# Working through nanobody substitutions against an IS110-like transposase domain

Target sequence: MYYIGIDVSKKDLSVFDGKKDLKFINKEGLKSFKKYLKKKVNFSDLVITFEPTGVYSLYLKEFCAKNSIKAYIVNPKKSHNFTRALGKRSKTDKIDARILYQFHKLIDLKVSSSR

Starting nanobody (VHH): QVQLQESGGGLVQAGGSLRLSCAASGGTSGLKSMAWFRQAPGKAREFAAGILVDTGPTDYEDSVKGRFTISRDNAKNTMYLQMNSLKPEDTAVYYCAAMTVKYDRGTDIGYVDIYWGKGTQVTVSS

The two are predicted to dock like this:
Amino acid sequence: MYYIGIDVSKKDLSVFDGKKDLKFINKEGLKSFKKYLKKKVNFSDLVITFEPTGVYSLYLKEFCAKNSIKAYIVNPKKSHNFTRALGKRSKTDKIDARILYQFHKLIDLKVSSSR
Amino acid sequence: QVQLQESGGGLVQAGGSLRLSCAASGGTSGLKSMAWFRQAPGKAREFAAGILVDTGPTDYEDSVKGRFTISRDNAKNTMYLQMNSLKPEDTAVYYCAAMTVKYDRGTDIGYVDIYWGKGTQVTVSS
Repeated sequence: MYYIGIDVSKKDLSVFDGKKDLKFINKEGLKSFKKYLKKKVNFSDLVITFEPTGVYSLYLKEFCAKNSIKAYIVNPKKSHNFTRALGKRSKTDKIDARILYQFHKLIDLKVSSSR
Repeated sequence: QVQLQESGGGLVQAGGSLRLSCAASGGTSGLKSMAWFRQAPGKAREFAAGILVDTGPTDYEDSVKGRFTISRDNAKNTMYLQMNSLKPEDTAVYYCAAMTVKYDRGTDIGYVDIYWGKGTQVTVSS
């Protein structure tokens, strides 16, 4: 499984893919994002985690549904508490995407592949 | 809705052992996993160990692998962390976490809630 965290804002999708931070224009940049993803992974092996940001996250949700991409939408209150506990909130979208990526450790326990 | 209560923290000498407990109560429908995270002073909270509720697989952060063992008592709805060969760098507040998932009908899109305990202090002296 390939895990991606995405922090969604009005203008941008701030993406962390486990190694790199990337940014795509929200809505209009989804075509470029799709091309990037197809170079990296089969969509059946992809998991995306993001928060709802009102109407701005609906484009990403519909993109995932249309392309049969597994996605987890995290409760904003729990994500904020998780972020606040880490002492980080406001300076860059990169840190929020990295935190959303870390939720895979609770979803599928993919910290280690060995027993 | 899920309530988590940790216990078993304390002060221990290096090389010693402790057993942490986390009791889960409340609405546990959709419970997918439980985990221990830890936060050392001035550092980010990090994953230490986790367990999948339905199937029982476990996973560990490399720094604790072989020393820590996570387990779950289904009858008591309680998760344990057995910590052996403790080191001063294991000093942290240990948090119990639980995750529930509810899937949107007809999709692979899951709505996730995460619940946290208040934490229990573990201090390992040299």

The target is an IS110-like transposase N-terminal domain-containing protein from ecological metagenomes. The nanobody's CDR3 pairs backbone to backbone with the target strand around Ala71 and Ile73. Beside that strand are a helix carrying Lys61 and Ala65, and a hydrophobic helical surface that includes Phe82, Phe103, Leu106 and Ile107.

All structures and binding effects here come from computer prediction, with no laboratory measurement. Numbering runs sequentially along each chain and follows no antibody scheme. Each round is compared with the parent, meaning the best design so far.

## Round 1: I109A

In terms of predicted binding, I109A is a big step backward from the parent. Binder Ile109, in CDR3, rests against target Lys61, Ala65 and Ile73, spanning helix and strand. With alanine, the model cannot place the nanobody reliably. A methyl group is probably too small to fill that space.

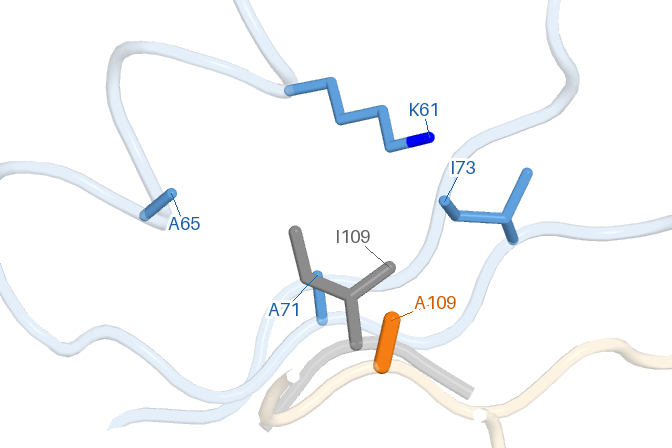
I109A near target Lys61, Ala65, Ala71 and Ile73, with the old side chain gray, the new one orange and target residues blue. These views use one predicted model apiece and draw its polar contacts as dashes; the text follows the consensus of the predictions, so the two can differ.

## Round 2: G110W+I114W

Modelled binding after G110W+I114W deteriorates sharply. In the parent's CDR3, Gly110 makes backbone hydrogen bonds with target Ala71 and Ile73, while Ile114 touches target Phe103 and Leu106. The double mutant has no dependable binding geometry, and this round alone cannot tell us which tryptophan is responsible.

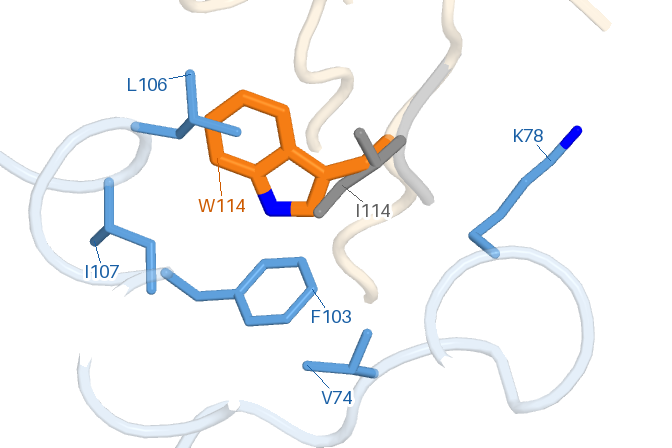
I114W, with the variant overlaid on the earlier design's pose, near target Val74, Lys78, Phe103, Leu106 and Ile107.

## Round 3: M99L

With M99L in place, binding is predicted to be stronger than for the parent. This CDR3 position sits against target Leu106 and Ile107 both before and after. Leucine is branched and less flexible than methionine, so it may fit that aliphatic patch at a lower entropic cost.

Elsewhere, binder Ile109 picks up target Ala71, while binder Phe47, Ile114 and Tyr115 lose touch with target Lys105, Leu106 and Lys78, respectively. The contacts alone don't explain the gain. M99L is carried forward.

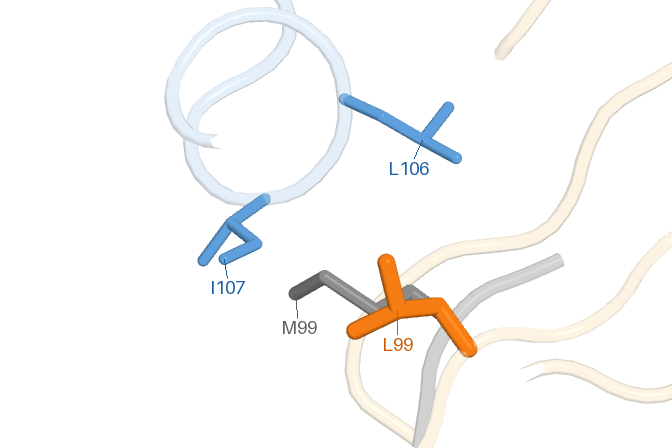
M99L beside target Leu106 and Ile107.

## Round 4: G110W

Honestly, the G110W mutant looks like a major step backward in the prediction. The strand pairing of binder Gly110 with target Ala71 and Ile73 gives way to an uncertain placement of the whole nanobody. My reading is that the chains approach too closely here to admit an indole ring. This substitution could account for round 2 by itself.

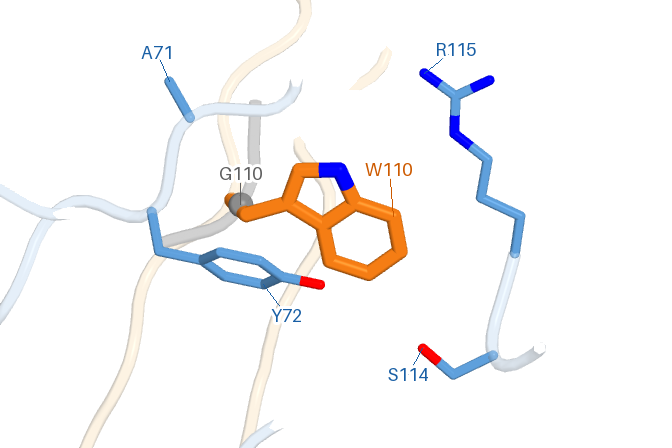
G110W with target Ala71, Tyr72, Ser114 and Arg115.

## Round 5: K32W

For computed binding, K32W is a step down from the parent. Binder Lys32, in CDR1, lies against target Ile107. Tryptophan keeps that contact and adds a hydrogen bond to the Ile107 backbone, and binder Tyr103 gains one to target Tyr72.

However, binder Phe47 and Asp59 both lose hold of target Val111. The larger ring may shift the nanobody enough to cost more there than it gains locally.

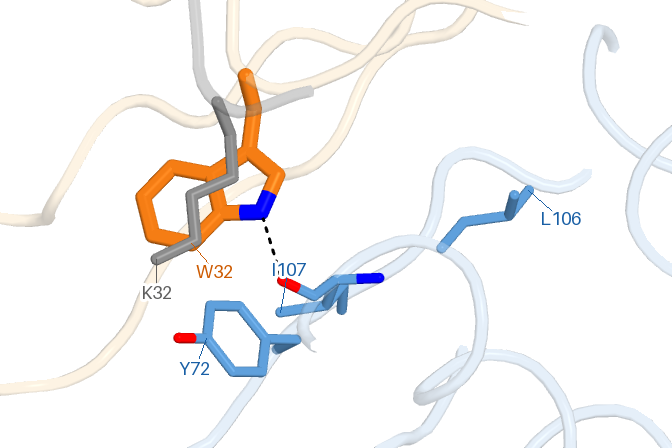
K32W near target Tyr72, Leu106 and Ile107.

## Round 6: I114W

After I114W, predicted binding improves. In this parent, binder Ile114 touches target Phe82 and Phe103. Tryptophan keeps both, extends to Val74, Lys78 and Ser79, and hydrogen-bonds to the Lys78 backbone.

Isoleucine apparently leaves room that a broad aromatic ring with a hydrogen-bond donor can use. Round 2 shows how easily such a substitution can be hidden by its partner. The parent now carries M99L+I114W.

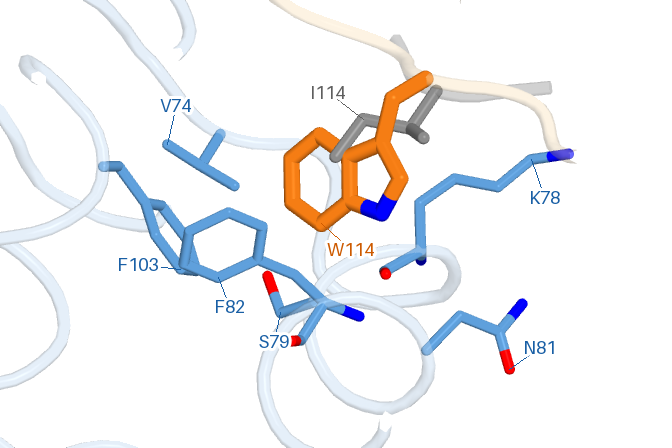
I114W among target Val74, Lys78, Ser79, Asn81, Phe82 and Phe103.

## Round 7: G110W

With G110W on this updated parent, binding is expected to be far weaker. Binder Gly110 again starts out paired with target Ala71 and Ile73, and again the mutant yields no trustworthy complex. Better packing at position 114 does not seem to compensate for crowding the strand.

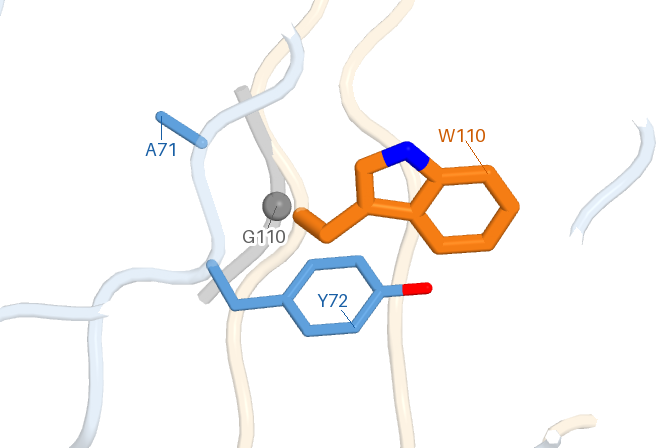
G110W beside target Ala71 and Tyr72.

## Round 8: Y103V

The Y103V mutant looks like a large setback in the model. Binder Tyr103, in CDR3, only grazes target Tyr72 in this parent, and valine makes no consistent contact. Binder Arg45 gains a backbone hydrogen bond with target Ala85 and Trp114 reaches target Leu106, but binder Phe47 loses target Leu109 and Val111, and Asp59 loses Leu109.

Such a faint direct contact hardly explains the drop. The tyrosine may help hold CDR3 in shape.

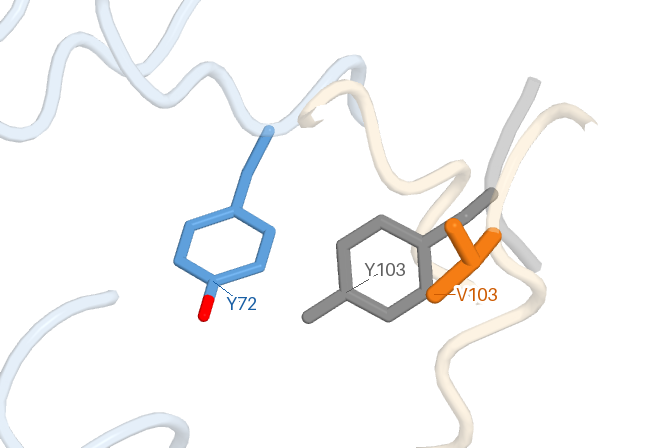
Y103V near target Tyr72.

## Round 9: I51V+W114N

In predicted binding, I51V+W114N falls far behind the parent. Binder position 51, in CDR2, just brushes target Leu109 with either side chain. Asn114 keeps its contact and hydrogen bond with target Lys78 but gives up Val74, Ser79, Phe82 and Phe103. Binder Phe47 and Asp59 also lose contacts around target Leu109 and Val111.

Losing the ring's packing is the likelier cause, although the two substitutions are not separated here.

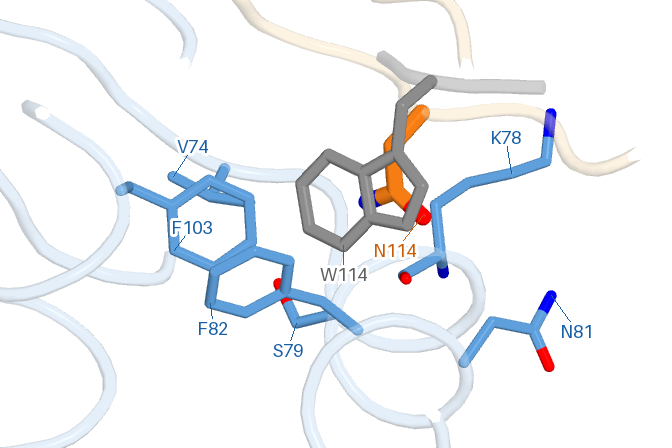
W114N among target Val74, Lys78, Ser79, Asn81, Phe82 and Phe103.

## Round 10: D104H

Computed binding after D104H worsens greatly. Binder Asp104, in CDR3, forms a salt bridge with target Lys61, whereas histidine scarcely reaches that lysine. Binder Ile109 also loses target Cys64. A mostly neutral imidazole is a poor replacement for a carboxylate, so the charge pair probably helps secure this end of the loop.

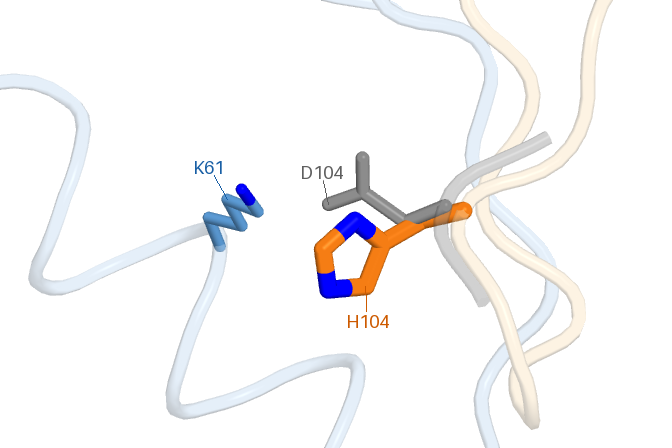
D104H beside target Lys61.

## Round 11: D59K+V112I

With D59K+V112I, modelled binding is much weaker than for the parent. In CDR3, Ile112 reproduces valine's packing on target Tyr72, Val74 and Ile107 and its backbone pairing with Ile73 and Asn75. In CDR2, Asp59 hydrogen-bonds to the target's Val111 and Ser112 backbone and the Ser112 side chain, while lysine retains only a contact with Leu109.

Binder Tyr103 engages target Tyr72 more, but binder Lys32 loses a salt bridge with target Asp108, and Phe47 loses target Leu109 and Val111. I suspect D59K, though neither substitution is tested alone.

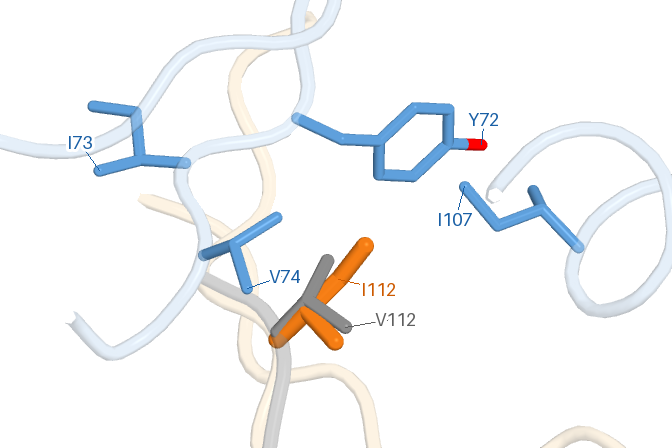
V112I with target Tyr72, Ile73, Val74 and Ile107.

## Round 12: K32H

Frankly, the K32H mutant looks far worse in the prediction. Here binder Lys32 both leans on target Ile107 and pairs with target Asp108. With histidine, the model finds no convincing way to dock the nanobody. Both rings tried at this position lose ground, suggesting that a flexible, positively charged chain suits it better.

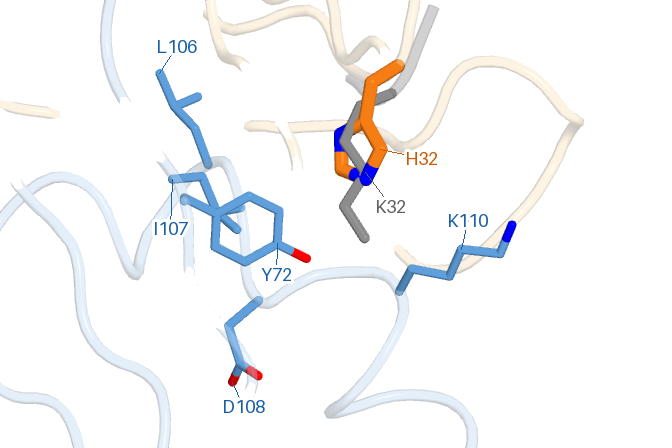
K32H near target Tyr72, Leu106, Ile107, Asp108 and Lys110.

## Round 13: D59E+T107V

For expected binding, D59E+T107V is a large step backward. Binder position 107, in CDR3, only skims target Ala65 either way. Glu59 keeps the negative charge and the contact with target Leu109, yet loses the hydrogen bonds to Val111 and Ser112. The binder's Lys32 salt bridge and Phe47 contacts go as in round 11, while Tyr103 settles against target Tyr72.

Aspartate's shorter reach may matter as well as its charge, but T107V could also contribute.

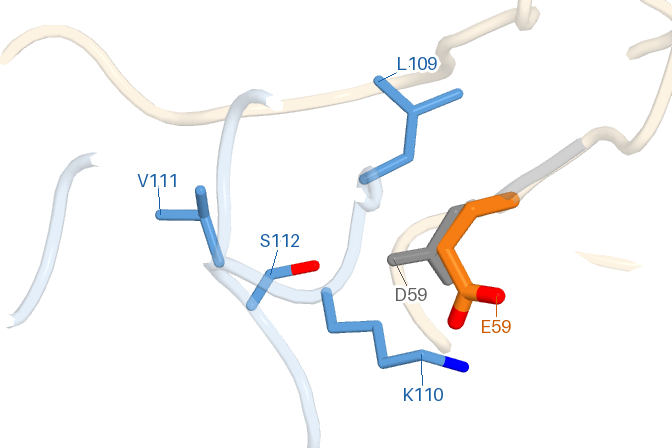
D59E beside target Leu109, Lys110, Val111 and Ser112.

## Round 14: T107R

Predicted binding after T107R drops steeply. Binder Thr107 has only a marginal contact with target Ala65, and arginine has an equally marginal one with target Lys70. The larger changes are next door: binder Asp104 and Ile109 lose target Lys61, and binder Asp108 loses target Lys70. A bulky positive side chain near those lysines plausibly displaces the loop.

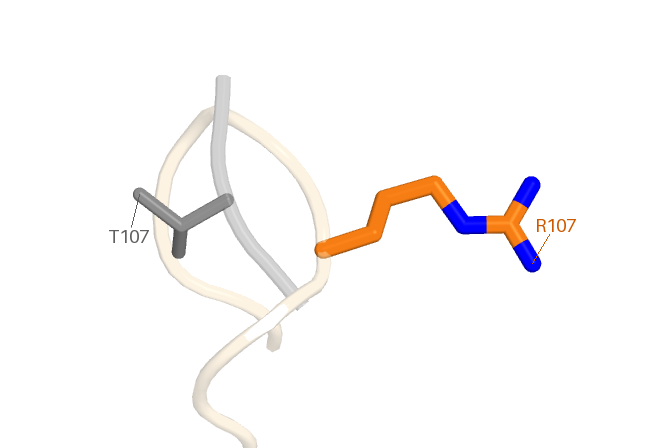
T107R, with the old binder overlaid on the new pose and no target residue close enough to draw.

## Round 15: G50L

With G50L in place, computed binding is far weaker. Binder Gly50, in CDR2, is only just in range of target Leu109. Leucine reaches target Leu106, and binder Val101 gains target Ile107. In exchange, binder Lys32 loses its salt bridge with target Asp108, and Phe47 loses target Leu109 and Val111. The added bulk may act as a wedge between the surfaces.

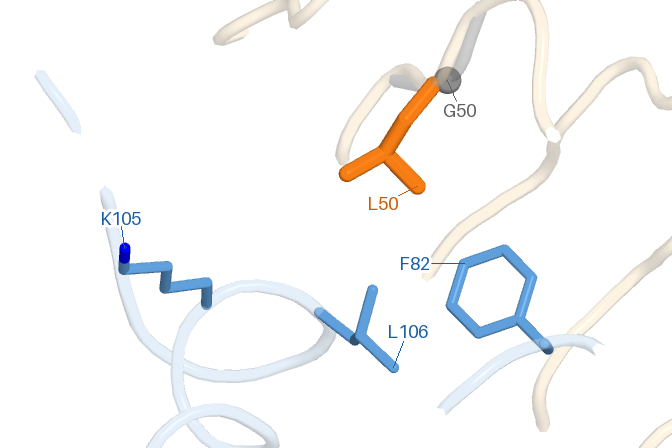
G50L, with the old binder overlaid on the new pose, near target Phe82, Lys105 and Leu106.

## Round 16: D113S

The D113S mutant looks like a substantial loss in the model. Binder Asp113, in CDR3, sits against target Asn75 and hydrogen-bonds to it. Serine makes no lasting contact, and binder Asp59 also loses its packing against target Ser112. Serine is probably too short, and it lacks a negative charge to complement nearby target Lys78.

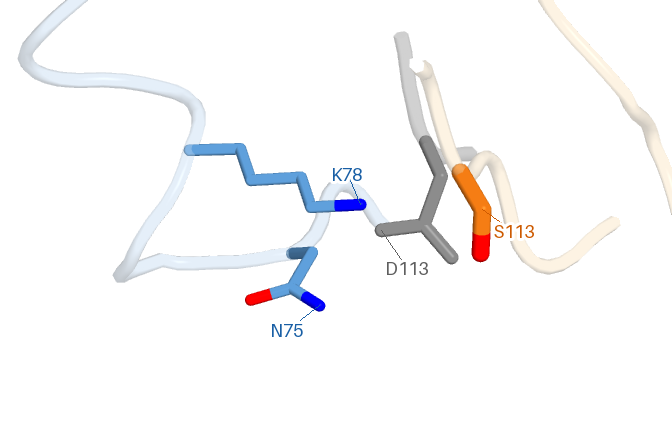
D113S near target Asn75 and Lys78.

## Round 17: A97F+D108P

In terms of predicted binding, A97F+D108P is an improvement over the parent. At the base of CDR3, binder Ala97 has no regular partner, whereas phenylalanine reaches target Leu106. Binder Pro108 keeps aspartate's contact with target Lys70 and backbone hydrogen bond with Ala71, and adds packing against Ser68 and Ile69.

Elsewhere, the binder's Trp114 backbone gains a hydrogen bond to target Lys78, binder Ile109 loses target Ala71, and binder Lys32 moves near the like-charged target Lys70. Phenylalanine may fill a gap and proline may stiffen the loop, but the credit belongs to the pair. Both are kept.

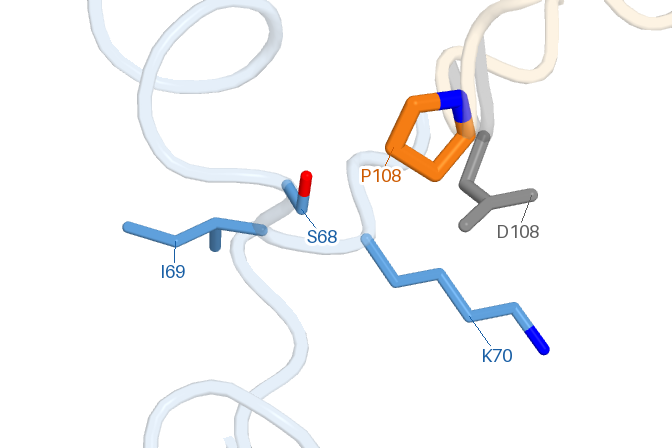
D108P beside target Ser68, Ile69 and Lys70.

## The resulting design

The best design carries A97F+M99L+D108P+I114W. Its predicted binding is far better than the starting nanobody's, and the interface is modelled with confidence.

Final sequence: QVQLQESGGGLVQAGGSLRLSCAASGGTSGLKSMAWFRQAPGKAREFAAGILVDTGPTDYEDSVKGRFTISRDNAKNTMYLQMNSLKPEDTAVYYCFALTVKYDRGTPIGYVDWYWGKGTQVTVSS

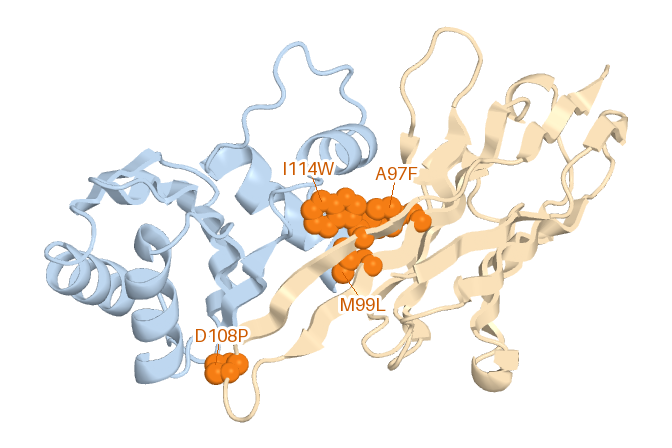
The whole final complex, with the target pale blue, the binder pale orange and side chains that differ from the start as orange spheres.

## What this target wants from a binder

The predictions favor a CDR3 that pairs with the target backbone at Ala71, Ile73 and Asn75. On the binder, that stretch suits glycine at 110, flanked by a substantial aliphatic residue at 109 and valine at 112. The hydrophobic surface alongside favors tryptophan at binder 114, against target Phe82 and Phe103, and leucine at 99, against target Leu106 and Ile107. Binder Phe97 and Pro108 are supported as a pair.

Around the edges, the model favors keeping binder Asp104 for target Lys61, Asp113 for target Asn75 and Lys78, and Lys32 for target Asp108. Binder Phe47 and Asp59 appear to hold the target loop from Leu109 to Ser112, and many weaker variants lose contacts there.

The predictions argue against added bulk at binder positions 50 and 110, rings at 32, arginine at 107, and smaller side chains at 103, 109 or 113. Judge any new contact against what the rest of the interface gives up for it.